# Mutations of a minibinder against archaeal Gar1

Gar1 is a protein of the H/ACA RNA-protein complex, which converts uridine in RNA to pseudouridine. The target here came from an unclassified Candidatus Bathyarchaeota organism and may represent a single domain.

Target sequence: MKRLQRVGHVLHLSSNRNLIVRAEGRLPKIGWKAVDENLKVVGEIFDIIGPVSSPYISIRPKTQNIESFVGKPVYVIVPSHEREKRKR

The binder was a helical miniprotein of 86 residues.

Starting sequence: DEEVPEEEKEPVTSPRFRRIMPRVLDDFAEAFKLVETNRRKDLIEARRIFIRARRKMRKFKGEGADNVVANLQEQIDEAEELLAAQ

The two are predicted to dock like this:
């Protein structure tokens, strides 16, 4: 299991200024830390929304200049206990 | 001890970089869990873990490694600010 899991790329900001990402794979859990590819903290997973077949992830930002993330990939760091209980 | 001479650094294309990165990610995840408690003893330990991760990454050169080092420094600074506020 990967320690750094790609969520997707940032599509746009919501009206509440959260980052909106179309989920590309395994869904993260609410509260997990979101980072960019260089481990810069972007924020944390706030909500999972939309249809089951095409879920979207809402990320509450923890950094400034959040507009600069639009179009960029976002990842989560998978906690060690989650990696241990998830069998391959 | 903290600084590695530039000529001794490995490029980010090195197989060792691929091998060390999972360990740096484990350090990040462990330290974040500790920071979330906001307890003095946990913040001290989180800072030590972030510094350990930075030491691992300082052995490499290139934009990817340099950026990770800078972002680890941000986390070290944040932990120090939280400790000062205790």
């Amino acid at each position: 299991m990967k320690r750094l899991q790609r969520v997707g790329h940032v599509l746009h900001l919501s009206s509440n200024r959260n980052l909106i990402v179309r989920a590309e794979g395994r869904l993260p859990k609410i509260g997990w830390k979101a980072v960019d590819e260089n481990l810069k903290v972007v924020g944390e997973i706030f909500d999972i929304i939309g249809p089951v077949s095409s879920p979207y992830i809402s990320i509450r930002p923890k950094t400034q200049n959040i507009e600069s993330f639009v179009g960029k990939p976002v990842y989560v760091i998978v906690p060690s206990h989650e990696r241990e209980k998830r069998k391959r | 001890d903290e600084e590695v001479p530039e000529e001794e650094k490995e490029p980010v294309t090195s197989p060792r970089f691929r091998r060390i990165m999972p360990r740096v990610l484990d350090d990040f995840a462990e330290a974040f869990k500790l920071v979330e408690t906001n307890r003095r003893k946990d913040l001290i330990e989180a800072r030590r873990i972030f510094i350990r991760a930075r030491r691992k990454m300082r052995k490499f050169k290139g934009e990817g490694a340099d950026n990770v080092v800078a972002n680890l420094q941000e986390q070290i600074d944040e932990a120090e600010e939280l400790l000062a506020a205790q």

The site on Gar1 consisted mostly of strands and loops. It combined nonpolar side chains (Leu4, Val35, Leu39, Val41 and Ile77) with basic ones (Lys2, Arg3, Lys33 and Lys40), and faced helices 1 and 3 of the binder.

All structures and outcomes below were computed from a model and have not been verified by measurement. Each step compared one mutation with the incumbent, the best design up to that point.

## Step 1: F32L

F32L, in helix 1, was predicted to be tolerated. The binder's Phe32 had rested against target Lys33 and Val41, whereas leucine reached only Lys33. The Val41 contact apparently counted for little, but without a gain the starting design remained the incumbent.

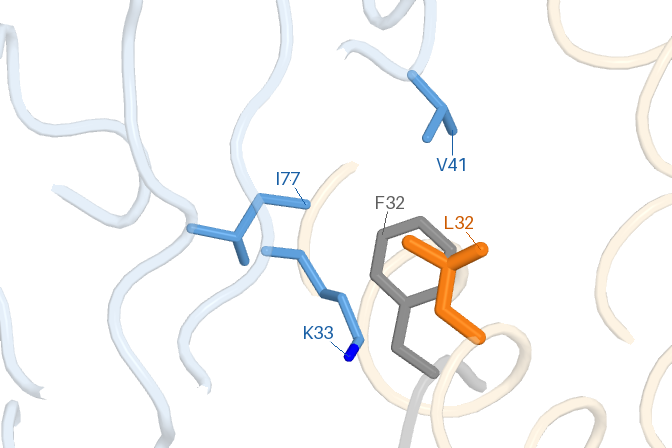
F32L beside target Lys33, Val41 and Ile77, with the old side chain in gray, the new one in orange and target residues in blue. Here and below, any dashes link polar atoms that lie close in one sampled model; the description keeps to bonds found in a majority of the models.

## Step 2: N71E

N71E, in helix 3, was predicted to be severely damaging and was discarded. Asn71 had formed a hydrogen bond to the backbone of target Asn38 while lying against Leu39 and Lys40. With glutamate, the binder could not be placed reliably. A longer side chain with no hydrogen-bond donor may be unable to engage this loop.

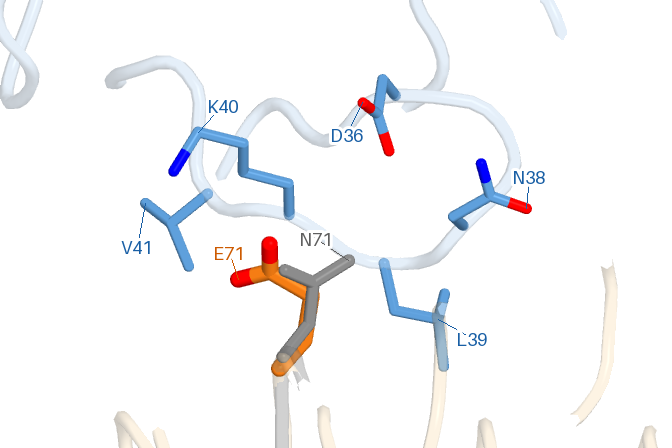
N71E superimposed on the incumbent's pose, near target Asn38, Leu39 and Lys40.

## Step 3: D26E

The predicted effect of D26E, in helix 1, was neutral, and the incumbent stood. Glutamate reproduced the aspartate's packing against target Arg3 and its salt bridges to Arg3 and Arg83, while binder Phe28 picked up target Val35. The flexible arginines could presumably accommodate either length of acid.

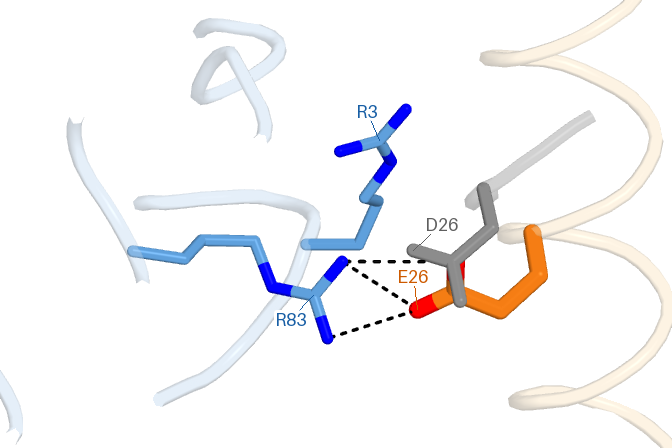
D26E with target Arg3 and Arg83.

## Step 4: K33E

K33E, in helix 1, gave a much better predicted binder, which became the incumbent. The binder's lysine had made no lasting contact with Gar1. Glutamate formed a hydrogen bond to target Ser80, and binder Phe28 gained contact with target Val35. Since the Val35 contact had brought no benefit in step 3, the likelier causes were the new bond and the charge reversal near a basic surface.

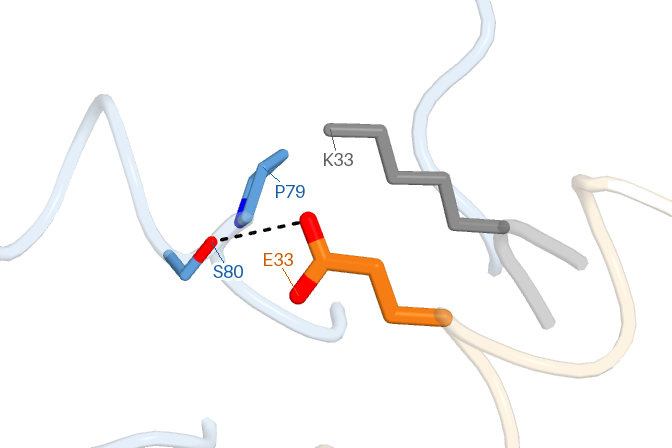
K33E with target Pro79 and Ser80.

## Step 5: N71Y

N71Y was far inferior by the score and was not kept. In place of the asparagine's bond to the target Asn38 backbone and its fit against Leu39 and Lys40, the model offered no dependable arrangement of the two proteins. Tyrosine can donate a hydrogen bond, but its bulky ring probably held the donor too far out.

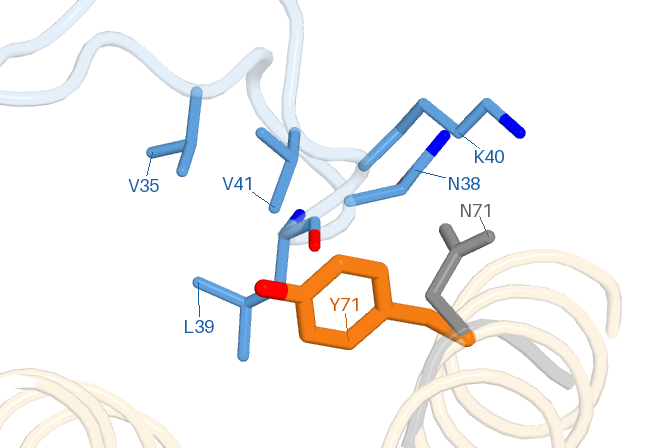
N71Y overlaid on the incumbent's pose, with target Val35 and Asn38 to Val41.

## Step 6: F28I

F28I, in helix 1, had a strongly negative predicted effect, so Phe28 stayed. The ring had spanned target Val35, Leu39 and Ile77, of which isoleucine retained only Leu39. A new contact between binder Val68 and target Leu39 did not compensate. The shape of isoleucine may have suited this nonpolar patch poorly, although the lost contacts alone did not establish the cause.

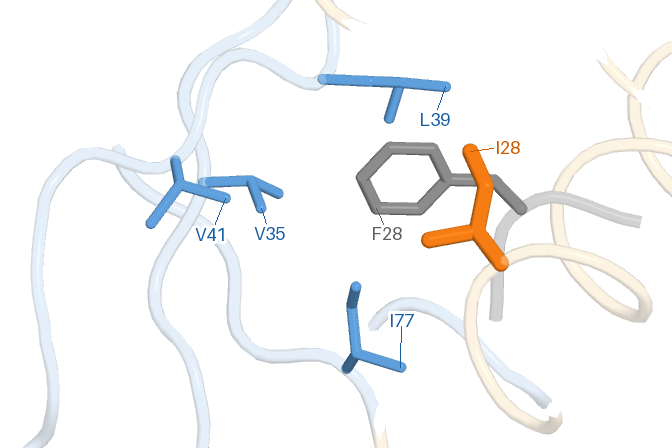
F28I among target Val35, Leu39, Val41 and Ile77.

## Step 7: L25M

L25M, in helix 1, was predicted to be advantageous and joined K33E in the incumbent. Methionine preserved the leucine's contacts with target Leu4 and Leu39 and extended to Tyr75. Binder Met21 also settled against target Leu39. The longer, unbranched side chain plausibly followed the nonpolar surface more closely.

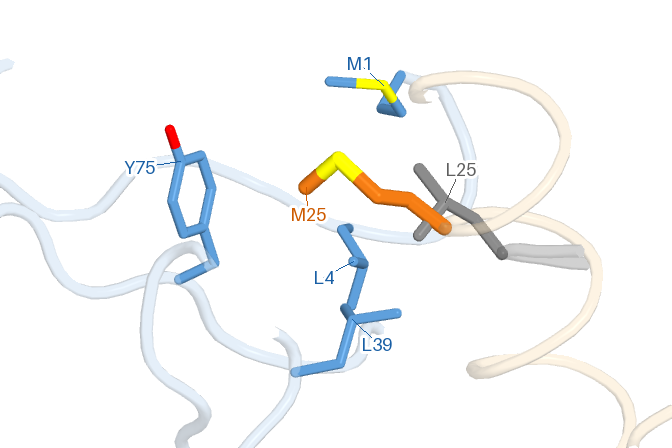
L25M with target Met1, Leu4, Leu39 and Tyr75.

## Step 8: Q75I

Q75I, in helix 3, produced a poorer predicted binder and was dropped. The binder's Gln75 had only grazed target Val41, and isoleucine found no consistent partner. So small a change in contacts did not explain the decline.

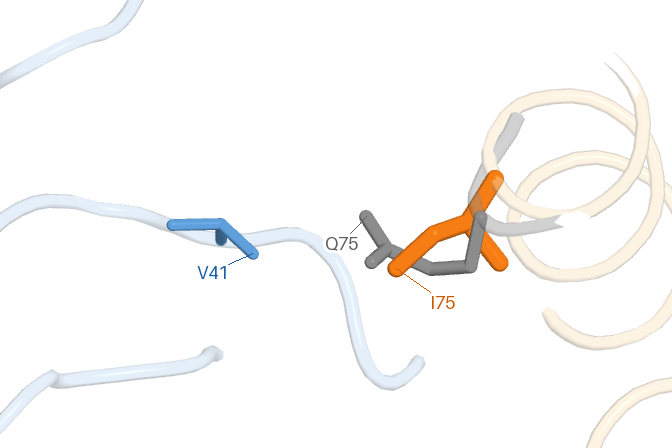
Q75I near target Val41.

## Step 9: P22A

P22A, in helix 1, was level with the incumbent by the score and was not adopted. Neither proline nor alanine held a persistent target contact in this comparison. Binder Asp26 lost its packing against target Arg3 at no evident cost.

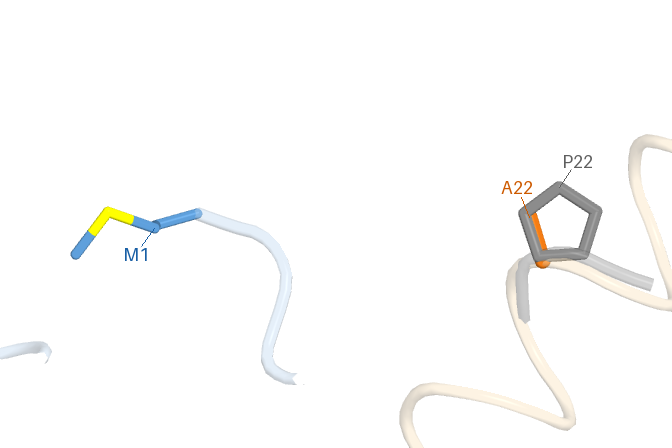
P22A near target Met1.

## Step 10: M25Y

M25Y was predicted to be tolerated, leaving Met25 in the incumbent. Tyrosine kept target Leu4 and Leu39, exchanged Tyr75 for Met1 and formed a hydrogen bond to the Glu37 backbone. Meanwhile, binder Met21 parted from target Leu39, and binder Ala29 from target Leu4. The position seemed to have room for a ring, with gains and losses roughly cancelling.

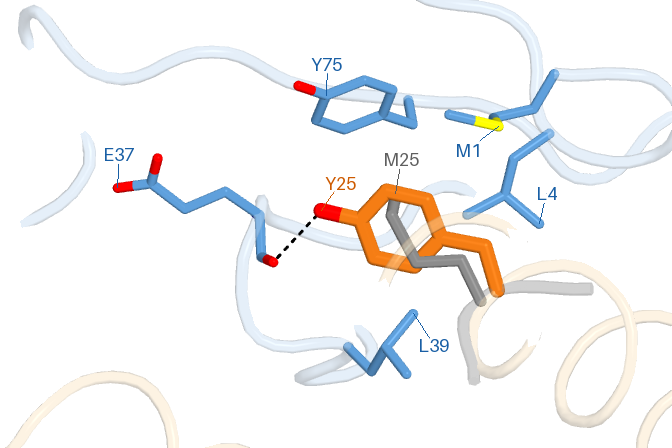
M25Y with target Met1, Leu4, Glu37, Leu39 and Tyr75.

## Step 11: F28V

F28V had little predicted effect, and the incumbent was unchanged. Valine kept target Leu39 but gave up Val35. Elsewhere, binder Asp26 gained packing and a backbone hydrogen bond with target Lys2, and binder Glu30 formed a salt bridge to target Arg3. Binder Glu33 lost its bond to target Ser80, and binder Asn71 its contact with target Leu39.

This redistribution may have offset the smaller side chain. Removal of the ring was therefore not enough to account for step 6.

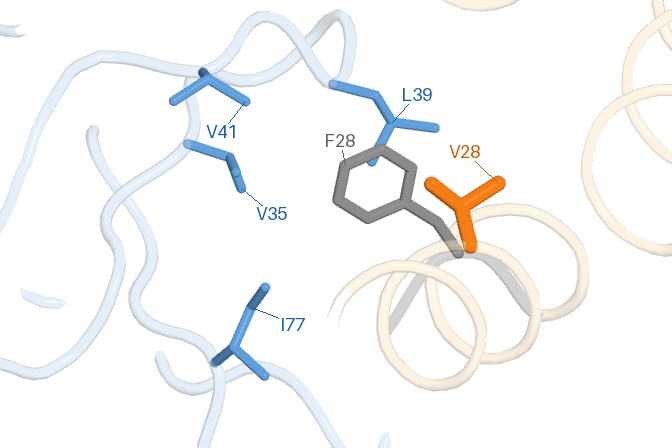
F28V among target Val35, Leu39, Val41 and Ile77.

## Step 12: A29Y

A29Y, in helix 1, was predicted to be highly damaging and was rejected. Alanine had nestled against target Arg3, Leu4 and Ile77. Tyrosine traded Leu4 for Val78 and formed hydrogen bonds to the backbones of Val78 and Ser80. However, binder Met25 lost target Tyr75, and binder Asp26 and Glu30 both lost their packing against target Arg3. The large ring probably disturbed the seating of the helix, at a cost the new bonds could not repay.

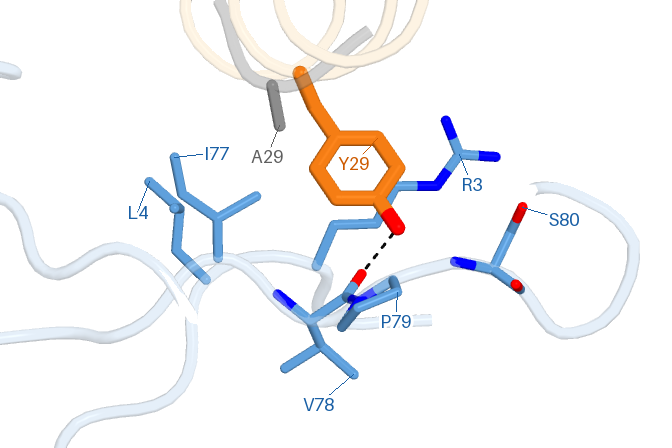
A29Y with target Arg3, Leu4 and Ile77 to Ser80.

## Step 13: G64Y

The predicted effect of G64Y, in helix 3, was negative, and glycine was retained. Gly64 had only brushed target Asn38, whereas tyrosine lay against Glu37 and Asn38 and bonded to the Glu37 backbone. Binder Met25 lost target Tyr75, which might reflect a shift in the overall fit, but the contacts gave no clear explanation.

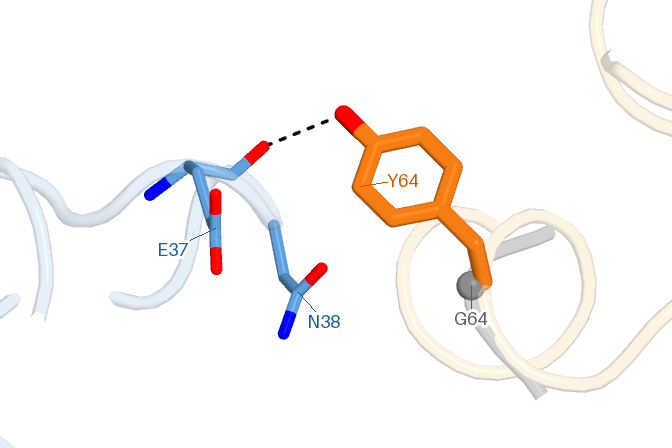
G64Y beside target Glu37 and Asn38.

## Step 14: F28I

F28I, now on the L25M/K33E background, again gave a far poorer predicted binder and was set aside. Phe28 had touched target Val35 and Leu39, but the isoleucine variant yielded no trustworthy complex. Given the tolerance for valine on this same background, isoleucine's extra methyl group may have been hard to accommodate.

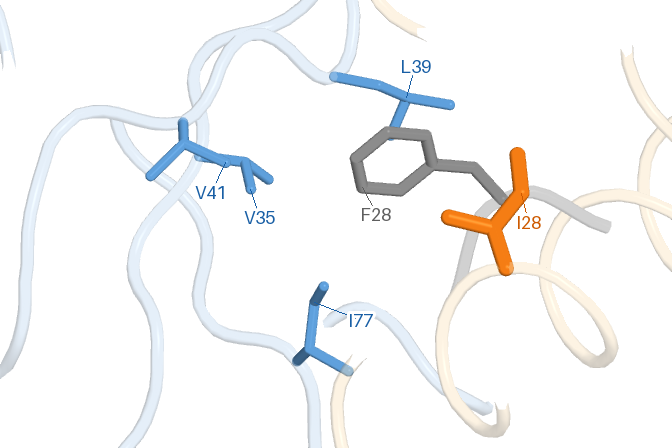
F28I on the L25M/K33E background, with target Val35, Leu39, Val41 and Ile77.

## Step 15: F32M

F32M was superior by the score and entered the incumbent. Phe32 had contacted target Lys33, Val41 and Ile77, while methionine touched only Ile77. Binder Asp26, however, gained packing against target Met1 and Lys2 and a hydrogen bond to the Lys2 backbone. A flexible side chain at position 32 may have let helix 1 sit better against the target's N-terminus. Leucine had brought no such gain on the starting background.

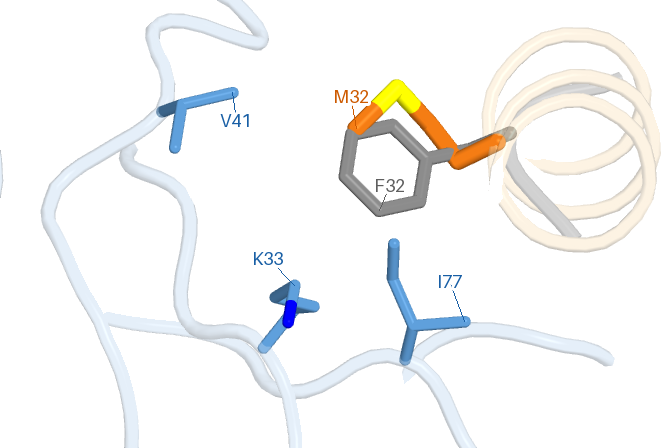
F32M beside target Lys33, Val41 and Ile77.

## Step 16: N71D

N71D had a large negative predicted effect and was not carried forward. Asn71 had still been bonded to the target Asn38 backbone, alongside Leu39 and Lys40; with aspartate, the binder's placement became uncertain. Aspartate nearly matches asparagine in shape but replaces the amide donor with a negative charge. Together with the glutamate and tyrosine variants, this suggested a need for a short, neutral donor.

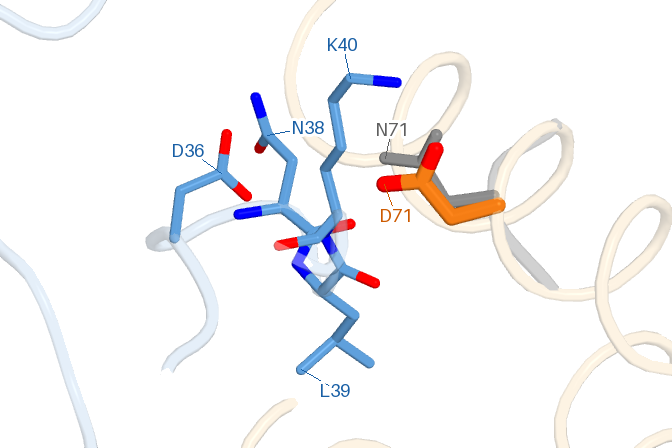
N71D laid over the incumbent's pose, near target Asp36, Asn38, Leu39 and Lys40.

## The resulting design: L25M/F32M/K33E

The best design overall carried L25M/F32M/K33E, all in helix 1, and was a far better predicted binder than the start. Its interface was modelled with confidence.

Final sequence: DEEVPEEEKEPVTSPRFRRIMPRVMDDFAEAMELVETNRRKDLIEARRIFIRARRKMRKFKGEGADNVVANLQEQIDEAEELLAAQ

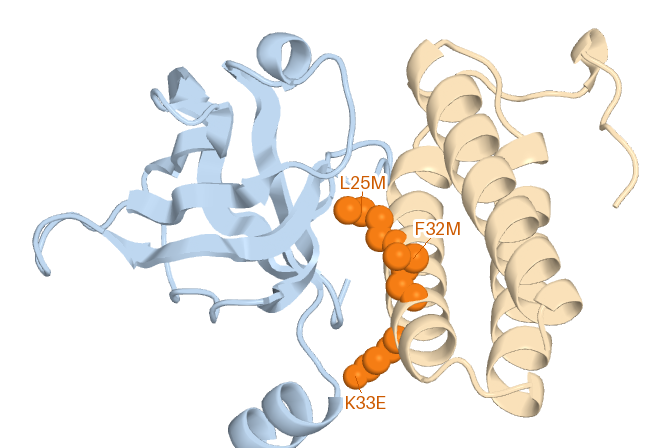
The final complex, with Gar1 in pale blue, the binder in pale orange and the side chains that differ from the start as orange spheres.

## What the predictions favor against Gar1

Helix 1 carried most of the modelled interface, with positions 25, 28, 29 and 32 covering target Leu4, Val35, Leu39 and Ile77. The predictions favored flexible, nonpolar methionine at 25 and 32, with tyrosine an acceptable alternative at 25. They supported phenylalanine or valine at 28 and a small alanine at 29.

Acidic binder residues suited the rim. Asp26 engaged the backbone of target Lys2 and Arg3, Glu36 paired with target Lys33, and Glu33, much preferred to lysine, bonded to target Ser80. On helix 3, the predictions strongly favored keeping Asn71 against the backbone of target Asn38.

The changes to avoid were an acid or tyrosine at binder position 71, isoleucine at 28 and tyrosine at 29, followed by tyrosine at 64 and isoleucine at 75. Added contacts at one residue were an unreliable guide, and the fit of the whole binding face appeared to matter more.